The target was an RNA pyrophosphohydrolase from Rhodospirillales, possibly a single domain of the full protein.

Target sequence: MTITKFERRPYRRCVGITLFNKKGQVFVAQRLDQKENAWQMPQGGMEKTETPSEAAIRELEEEIGTADVKILAESKDWHHYDLPSYLADKIWNGRFRGQTQKWFAMEFLGEDTAIKPSDVDKPEFSEWRWVELELLPSLAISFKKAIYQSIAEEFAALANTLRANNF

The site included a stretch of helix and loop from Y81 to W92, rich in aromatic and aliphatic side chains, and the nearby I141 to K144 segment. Charged and polar residues, among them R12, R31, Q34 and E62, made up much of the remainder.

The binder was a 79-residue helical minibinder that met the site mainly through its first helix.

Starting sequence: DDDDEDDEDDSDRMDDKIVELFQDFMDVLEKAARKGNPLVEAAARAVEEKAYSLNFKYADDKREFMRFMRSQIRILRRQ

Co-folded model of the target and the binder:
Amino acid sequence: MTITKFERRPYRRCVGITLFNKKGQVFVAQRLDQKENAWQMPQGGMEKTETPSEAAIRELEEEIGTADVKILAESKDWHHYDLPSYLADKIWNGRFRGQTQKWFAMEFLGEDTAIKPSDVDKPEFSEWRWVELELLPSLAISFKKAIYQSIAEEFAALANTLRANNF
Amino acid sequence: DDDDEDDEDDSDRMDDKIVELFQDFMDVLEKAARKGNPLVEAAARAVEEKAYSLNFKYADDKREFMRFMRSQIRILRRQ
């Protein structure tokens, strides 16, 4: 079977969130169904009527239970990846060749006790923690390593600023 | 005339989870291959069992997914 269905399909638009605390550390969580390999930053699909920043705020609140944040930066580029054609043919009604992601750096303004991934309507995460930004690629599964490396490089200056302000 | 209901966003969220699971499966297989051949068989069995439980829309899709996963396992064994 050859790849026959990618010629003009768009990418499905998604957003990702690099959520910093005041110490410049980044939020990661484990998915309920894949604990041993699933430390990841929040991400999800955009709805038809949303801007990317609106989707990022909504997705964060849906996944961790709070939107007490401010946006620090938006990634310069969309990060594309293709799915195998047989999978792309069958999911999303065959409309997309893969996903593309715009990433938002945010600062968390609330208290850690407000982060309640288990209390949301459709829980996706079980455990969560703050980690150093530089560790993101080592925590990621293979398919996410490249994008997490790119995000860690792009947002490094923000992490450093937050660290300096907090000492 | 396509089926363009607003409920497609909920179906898209389920498909997003299938993509996440596919990526997790490939990660497990790649790690097993790097650690040596004996673990690849255990990883292949685990992937097949979890893939069997996935909620694919059509049975042919599940069959094609499994064929693809098995071809990746074969490639990884030949490294």

All structures and verdicts on binding came from computation, and none was checked by experiment. Each round made replacements in the baseline, the best binder so far, and was judged against it.

In round 1, D15W was predicted to be deleterious. The first-helix aspartate had rested against target I91 and W92 and hydrogen-bonded to the W92 backbone. With tryptophan, no reliable binding arrangement was found, possibly because the indole was too bulky for that space.

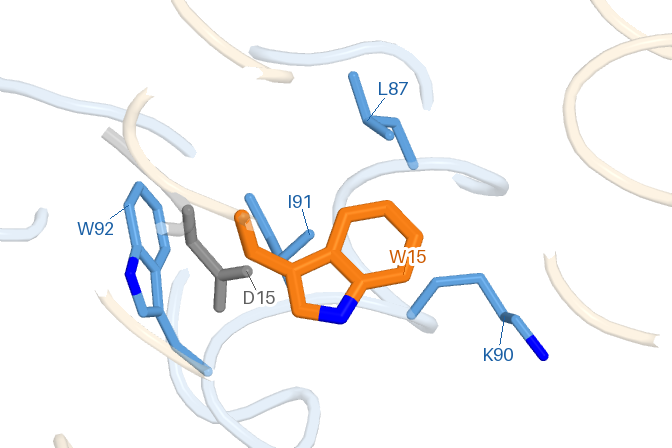
D15W beside target L87, K90, I91 and W92, with the old side chain in gray, the new one in orange and target residues in blue. Throughout, dashed lines are the polar contacts of just the one model drawn; the text follows the consensus of the predictions, so the two can differ.

Round 2 introduced F22H, and the modelled interface improved. The phenylalanine, in the first helix, had contacted target P84 and L87. Histidine kept both, added packing and a hydrogen bond with Y86, and was accompanied by a contact between binder I18 and target I91. A smaller side chain may have fitted this surface more comfortably. F22H was carried forward.

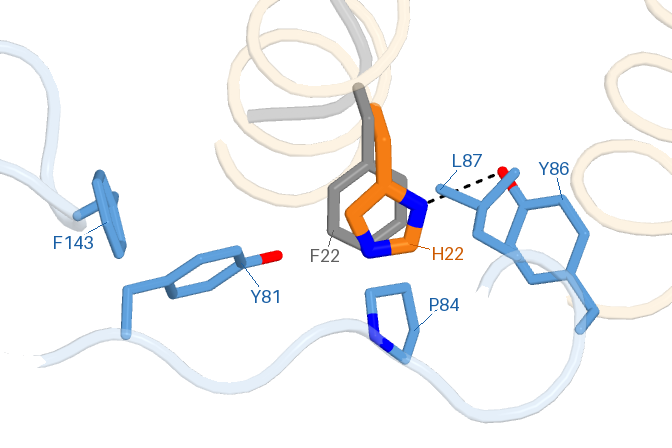
F22H with target Y81, P84, Y86, L87 and F143.

The round 3 variant, with E8Y, D12H and K31Y in the first helix, was predicted to bind far worse. Binder E8 and D12 had formed salt bridges with target R95, and D12 had also engaged target R12 and W92, whereas binder K31 only grazed target S142. The variant could not be placed with confidence. Removing acids that faced arginines was a plausible cause, although the replacements were not separated.

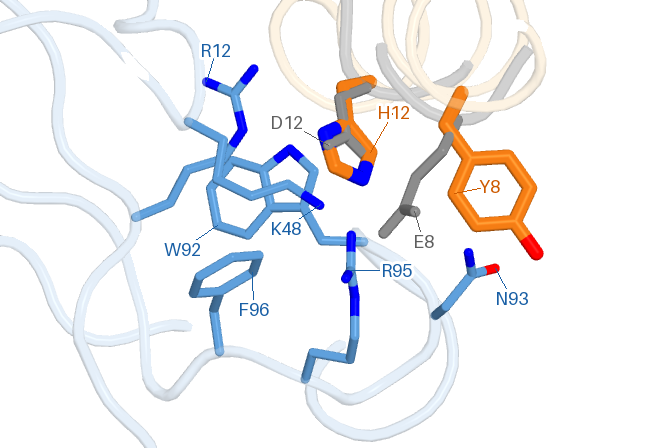
D12H and E8Y near target R12, K48, W92, N93, R95 and F96.

With Q23M and D27E in round 4, the modelled interface deteriorated. Methionine preserved the glutamine's packing against target Y81 and F143. Glutamate still touched target S142 and reached F143, but lacked the aspartate's I141 contact and its hydrogen bonds to the S142 side chain and backbone. The binder shifted, and its D24 lost a salt bridge with target R31. The extra methylene may have spoiled the hydrogen-bond geometry, but a contribution from Q23M could not be excluded.

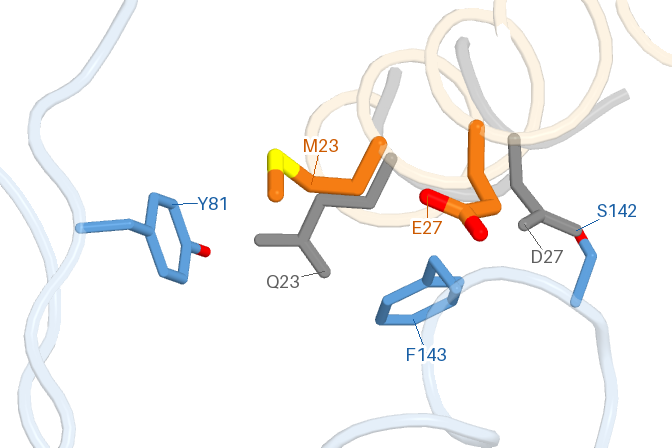
D27E and Q23M with target Y81, S142 and F143, the old binder superimposed on the new pose.

Round 5 paired R13W with F68V and was predicted to be deleterious. Binder R13 had formed a salt bridge with target E62, while tryptophan found no stable partner. In the third helix, valine kept the phenylalanine's contact with target Y86 and added L87. The binder also moved. Of the two replacements, the loss of a positive charge beside an acidic residue seemed the likelier liability.

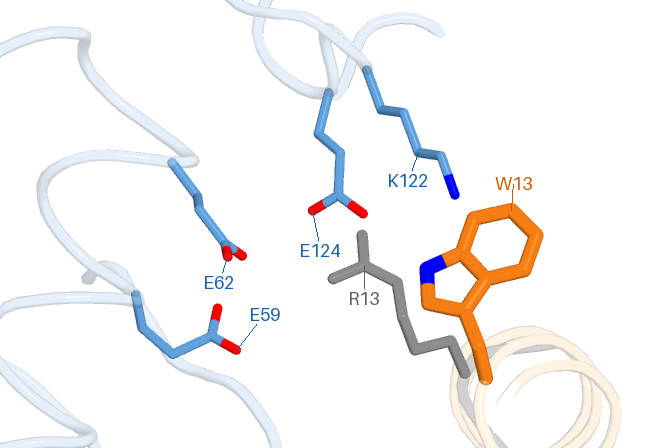
R13W near target E59, E62, K122 and E124.

In round 6, D24S and F65Y together were predicted to be beneficial. Position 24 exchanged a salt bridge with target R31 for a hydrogen bond to target Q34. In the third helix, a phenylalanine that had only brushed target Y86 became a tyrosine lying against L87. Binder D16 also gained packing with target R12, and binder E20 a hydrogen bond to target Q43. The serine may have relieved a crowding of acids near R31, but neither replacement could be credited alone. Both entered the baseline.

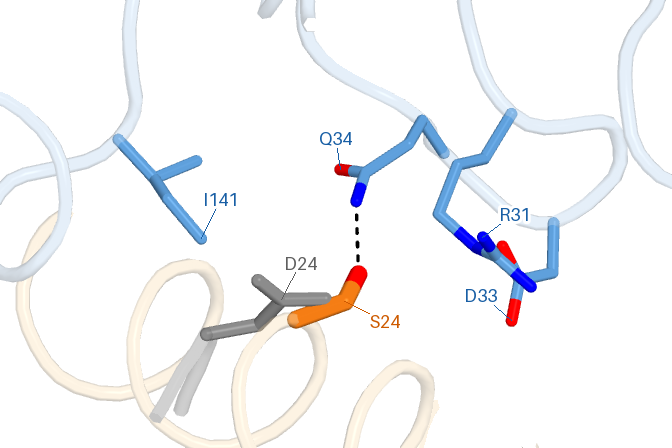
D24S with target R31, D33, Q34 and I141.

R34G, in round 7, was predicted to be neutral. Neither residue at this first-helix position made a persistent contact with the target, which probably explained why so drastic a change mattered so little. The baseline kept its arginine.

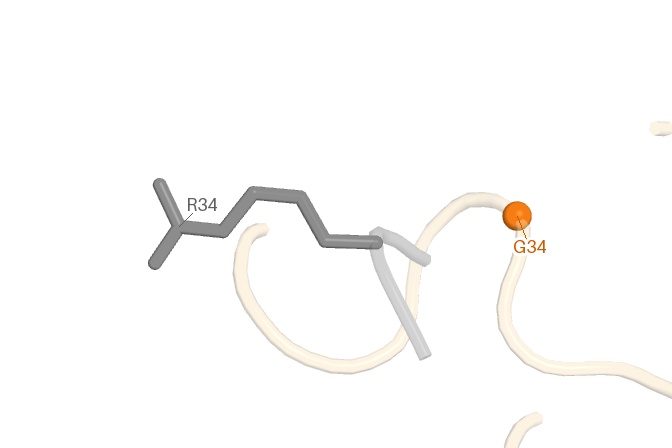
R34G, with the old binder superimposed on the new pose and no target residue near enough to draw.

Round 8 combined R13Y, Y65P and F68A, and the modelled interface deteriorated sharply. Binder R13 had paired with target E47 and E62, while Y65 and F68 had covered target L87 and Y86, respectively. No credible complex was obtained. The variant had lost a complementary charge and aromatic surface, and carried a proline that could disrupt the third helix. Any of these might have contributed.

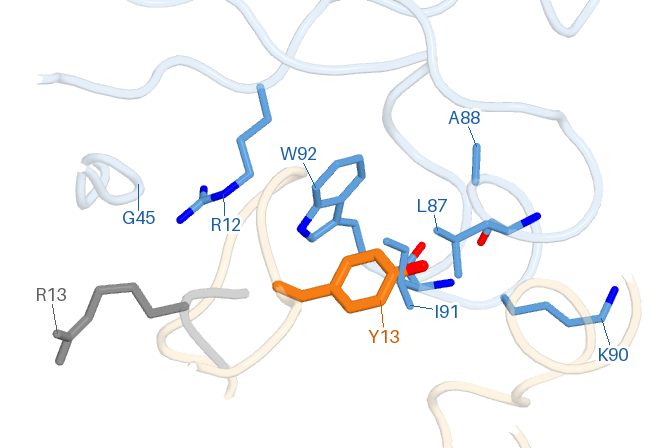
R13Y in the variant superimposed on the earlier pose, with target R12, G45, L87, A88, K90, I91 and W92.

After H22V in round 9, the design was predicted to bind better. Valine retained the histidine's contact with target L87 but gave up both its packing and its hydrogen bond with Y86. The binder's second helix gained contacts: E48 and Y52 settled against target Y86, and the A51 backbone hydrogen-bonded to target K90. Successive gains from phenylalanine to histidine to valine suggested that less bulk here let neighbouring residues approach the target, and that the histidine's hydrogen bond was dispensable. H22V was retained.

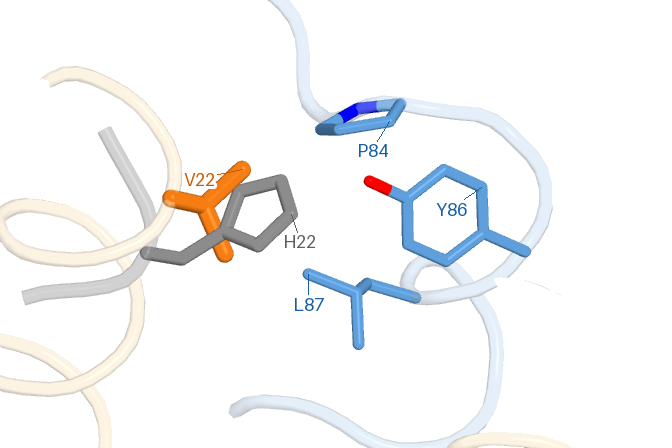
H22V with target P84, Y86 and L87.

L21A, in round 10, was predicted to be strongly deleterious. This first-helix leucine had made only marginal contact with target Q34, yet the alanine variant had no dependable placement. The contacts did not explain so large an effect; the leucine may have supported the binder's own fold.

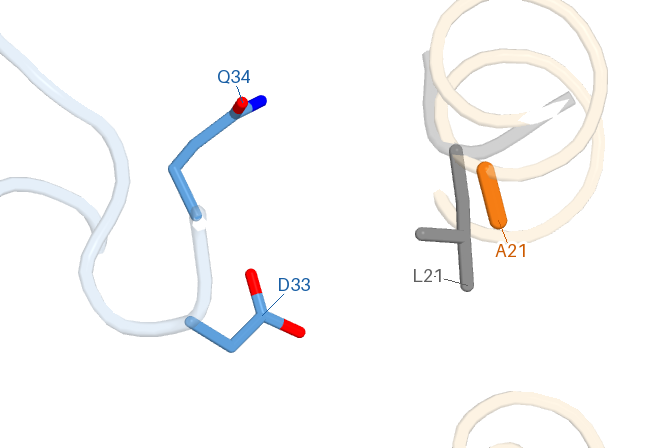
L21A beside target D33 and Q34.

In round 11, V19A caused the modelled interface to deteriorate severely. The valine had packed from the first helix against target W92, and no trustworthy arrangement emerged with alanine. A lone methyl group was probably too small to fill the hydrophobic space beside the indole.

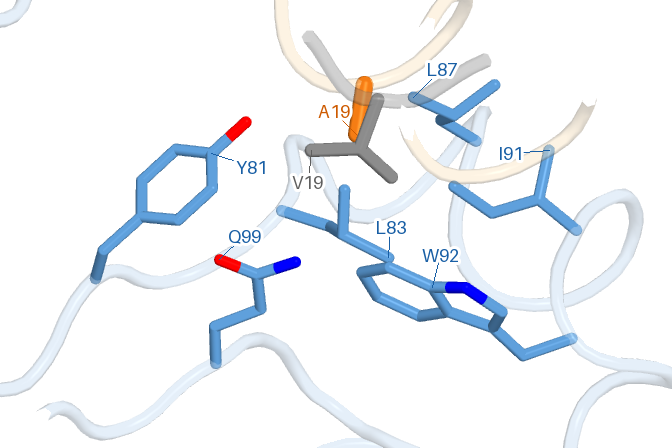
V19A among target Y81, L83, L87, I91, W92 and Q99.

Round 12 brought D15P, F56L and Y65F, a combination predicted to bind much worse. Binder D15 had contacted target I91 and W92, F56 had reached from a loop to target L87, K90 and I91, and Y65 had lain against L87. The variant's position on the target was unresolved. Proline, which cannot donate a helical backbone hydrogen bond, was an obvious suspect, though the smaller loop residue or the missing hydroxyl might also have mattered.

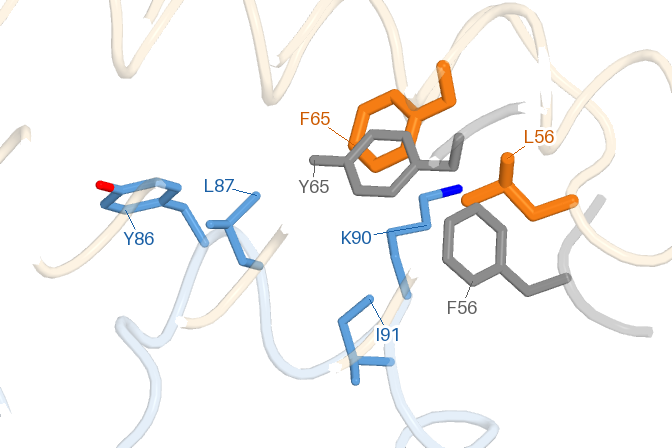
F56L and Y65F with target Y86, L87, K90 and I91.

The round 13 replacement, L21Q, was predicted to be highly deleterious. Glutamine could in principle have hydrogen-bonded to target Q34, which the leucine merely skimmed, but no convincing complex formed. Together with L21A, this suggested a need for a large hydrophobic side chain, for reasons not evident from the target contacts.

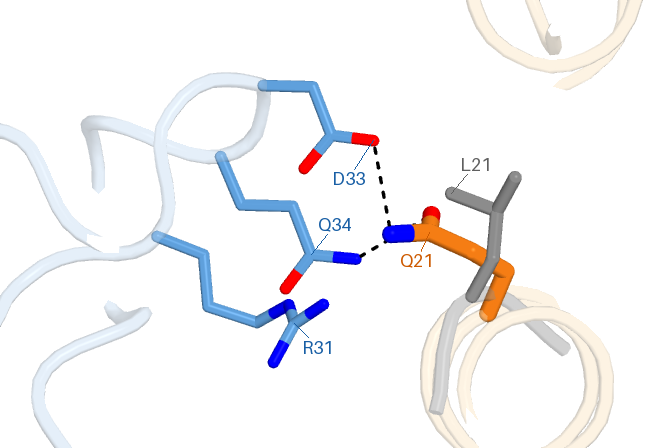
L21Q near target R31, D33 and Q34.

The modelled interface deteriorated in round 14, with R13H, M26W and F56Y. Histidine lost the arginine's salt bridge with target E62 and only grazed target R12. At first-helix position 26, packing on target P84 gave way to a hydrogen bond with Y86. Tyrosine preserved the phenylalanine's contacts with target L87, K90 and I91, but binder V22 parted from L87 and A51 lost its bond to K90. Either the lost charge or the added bulk could have been responsible.

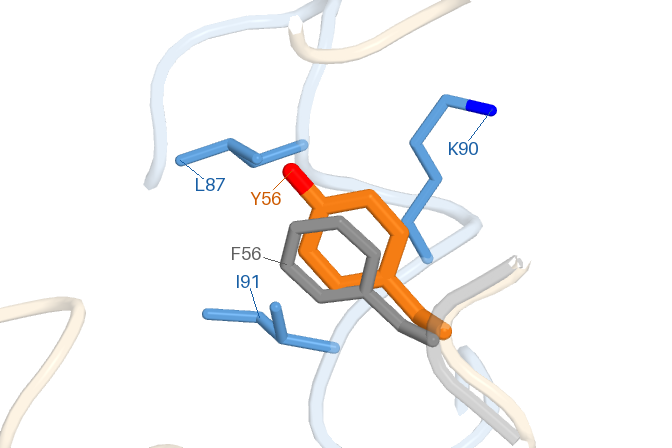
F56Y with target L87, K90 and I91.

With V19S in round 15, the design was predicted to bind far worse. Serine lost the valine's packing on target W92 and made only glancing contact with L83, L87 and I91. The binder shifted, its D16 no longer packed against target R12, and its D27 lost the bond to the target S142 backbone. As with alanine, a smaller side chain appeared unable to anchor the helix, and a hydroxyl offered little to these nonpolar neighbours.

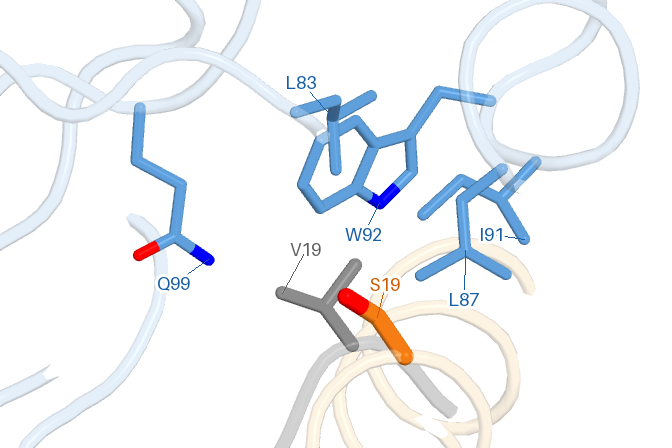
V19S among target L83, L87, I91, W92 and Q99.

Round 16 tested D16L, which was predicted to be severely deleterious. The first-helix aspartate had packed against target R12, formed a salt bridge with it and hydrogen-bonded to target W92. Leucine could supply neither polar interaction, which probably explained why no reliable complex was found.

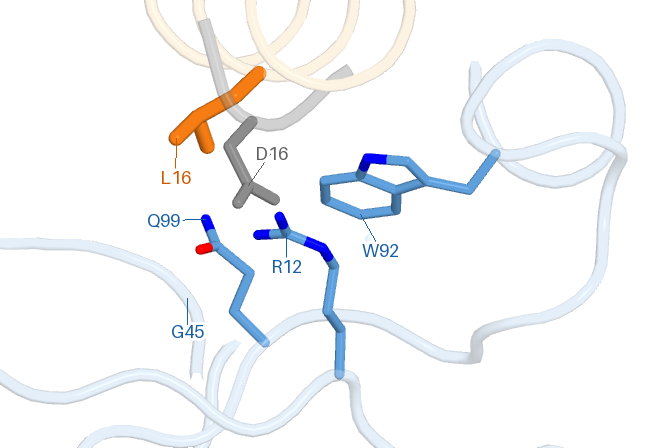
D16L with target R12, G45, W92 and Q99.

In round 17, D4G, D15N and E20D were made together, and the modelled interface improved. Position 4 had no lasting target contact before or after. Asparagine kept the aspartate's packing against target I91 and W92 without the backbone hydrogen bond, suggesting that size mattered more than charge at position 15. Shortening the acid at position 20 preserved packing on target R31 and exchanged bonds with Q43 and K144 for a salt bridge with R31. Binder R13 also gained contacts with target K122 and E124. The individual contributions were unresolved, and all three replacements were kept.

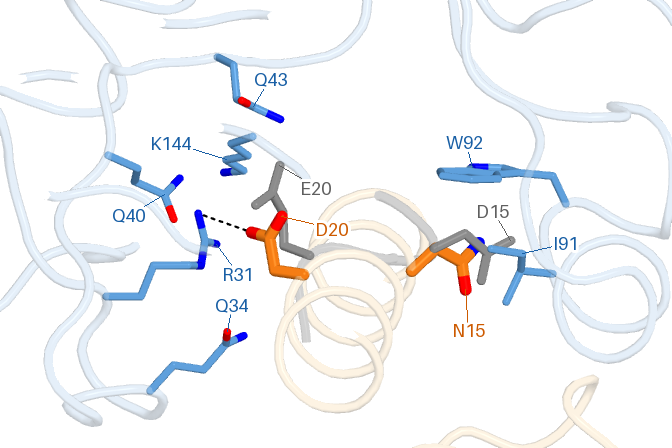
E20D and D15N with target R31, Q34, Q40, Q43, I91, W92 and K144.

This variant was the best overall. It differed from the start by D4G, D15N, E20D, F22V, D24S and F65Y, had a confidently modelled interface, and was predicted to bind far better than the starting design.

Final sequence: DDDGEDDEDDSDRMNDKIVDLVQSFMDVLEKAARKGNPLVEAAARAVEEKAYSLNFKYADDKREYMRFMRSQIRILRRQ

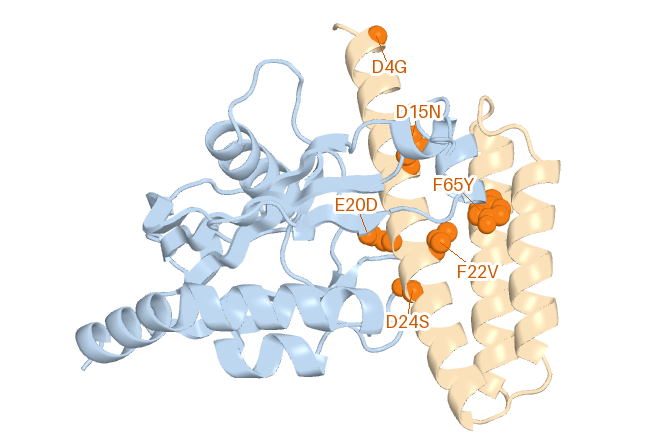
The final complex, with the target in pale blue, the binder in pale orange and side chains differing from the start as orange spheres.

The predictions favored a binder whose first helix set compact hydrophobic side chains against the target's nonpolar patch, with matched charges alongside. Single replacements gave the clearest support to binder V19 against target L83 and W92, V22 against target P84 and L87, D16 opposite target R12, and L21, whose role remained unexplained. Evidence from combined replacements was consistent with binder R13 facing target E62 and E124, D20 facing target R31, a modestly sized N15 against target I91 and W92, and S24 and D27 hydrogen-bonding to target Q34 and S142, respectively. Binder Y52 and F56 completed the modelled cover of target Y86, K90 and I91. The predictions argued against small or polar residues at binder positions 19 and 21, large rings at 15 and 22, and removing the charge at 16. Less directly, they disfavored losing the charges at 12 and 13, lengthening the acid at 27, and placing proline within the helices.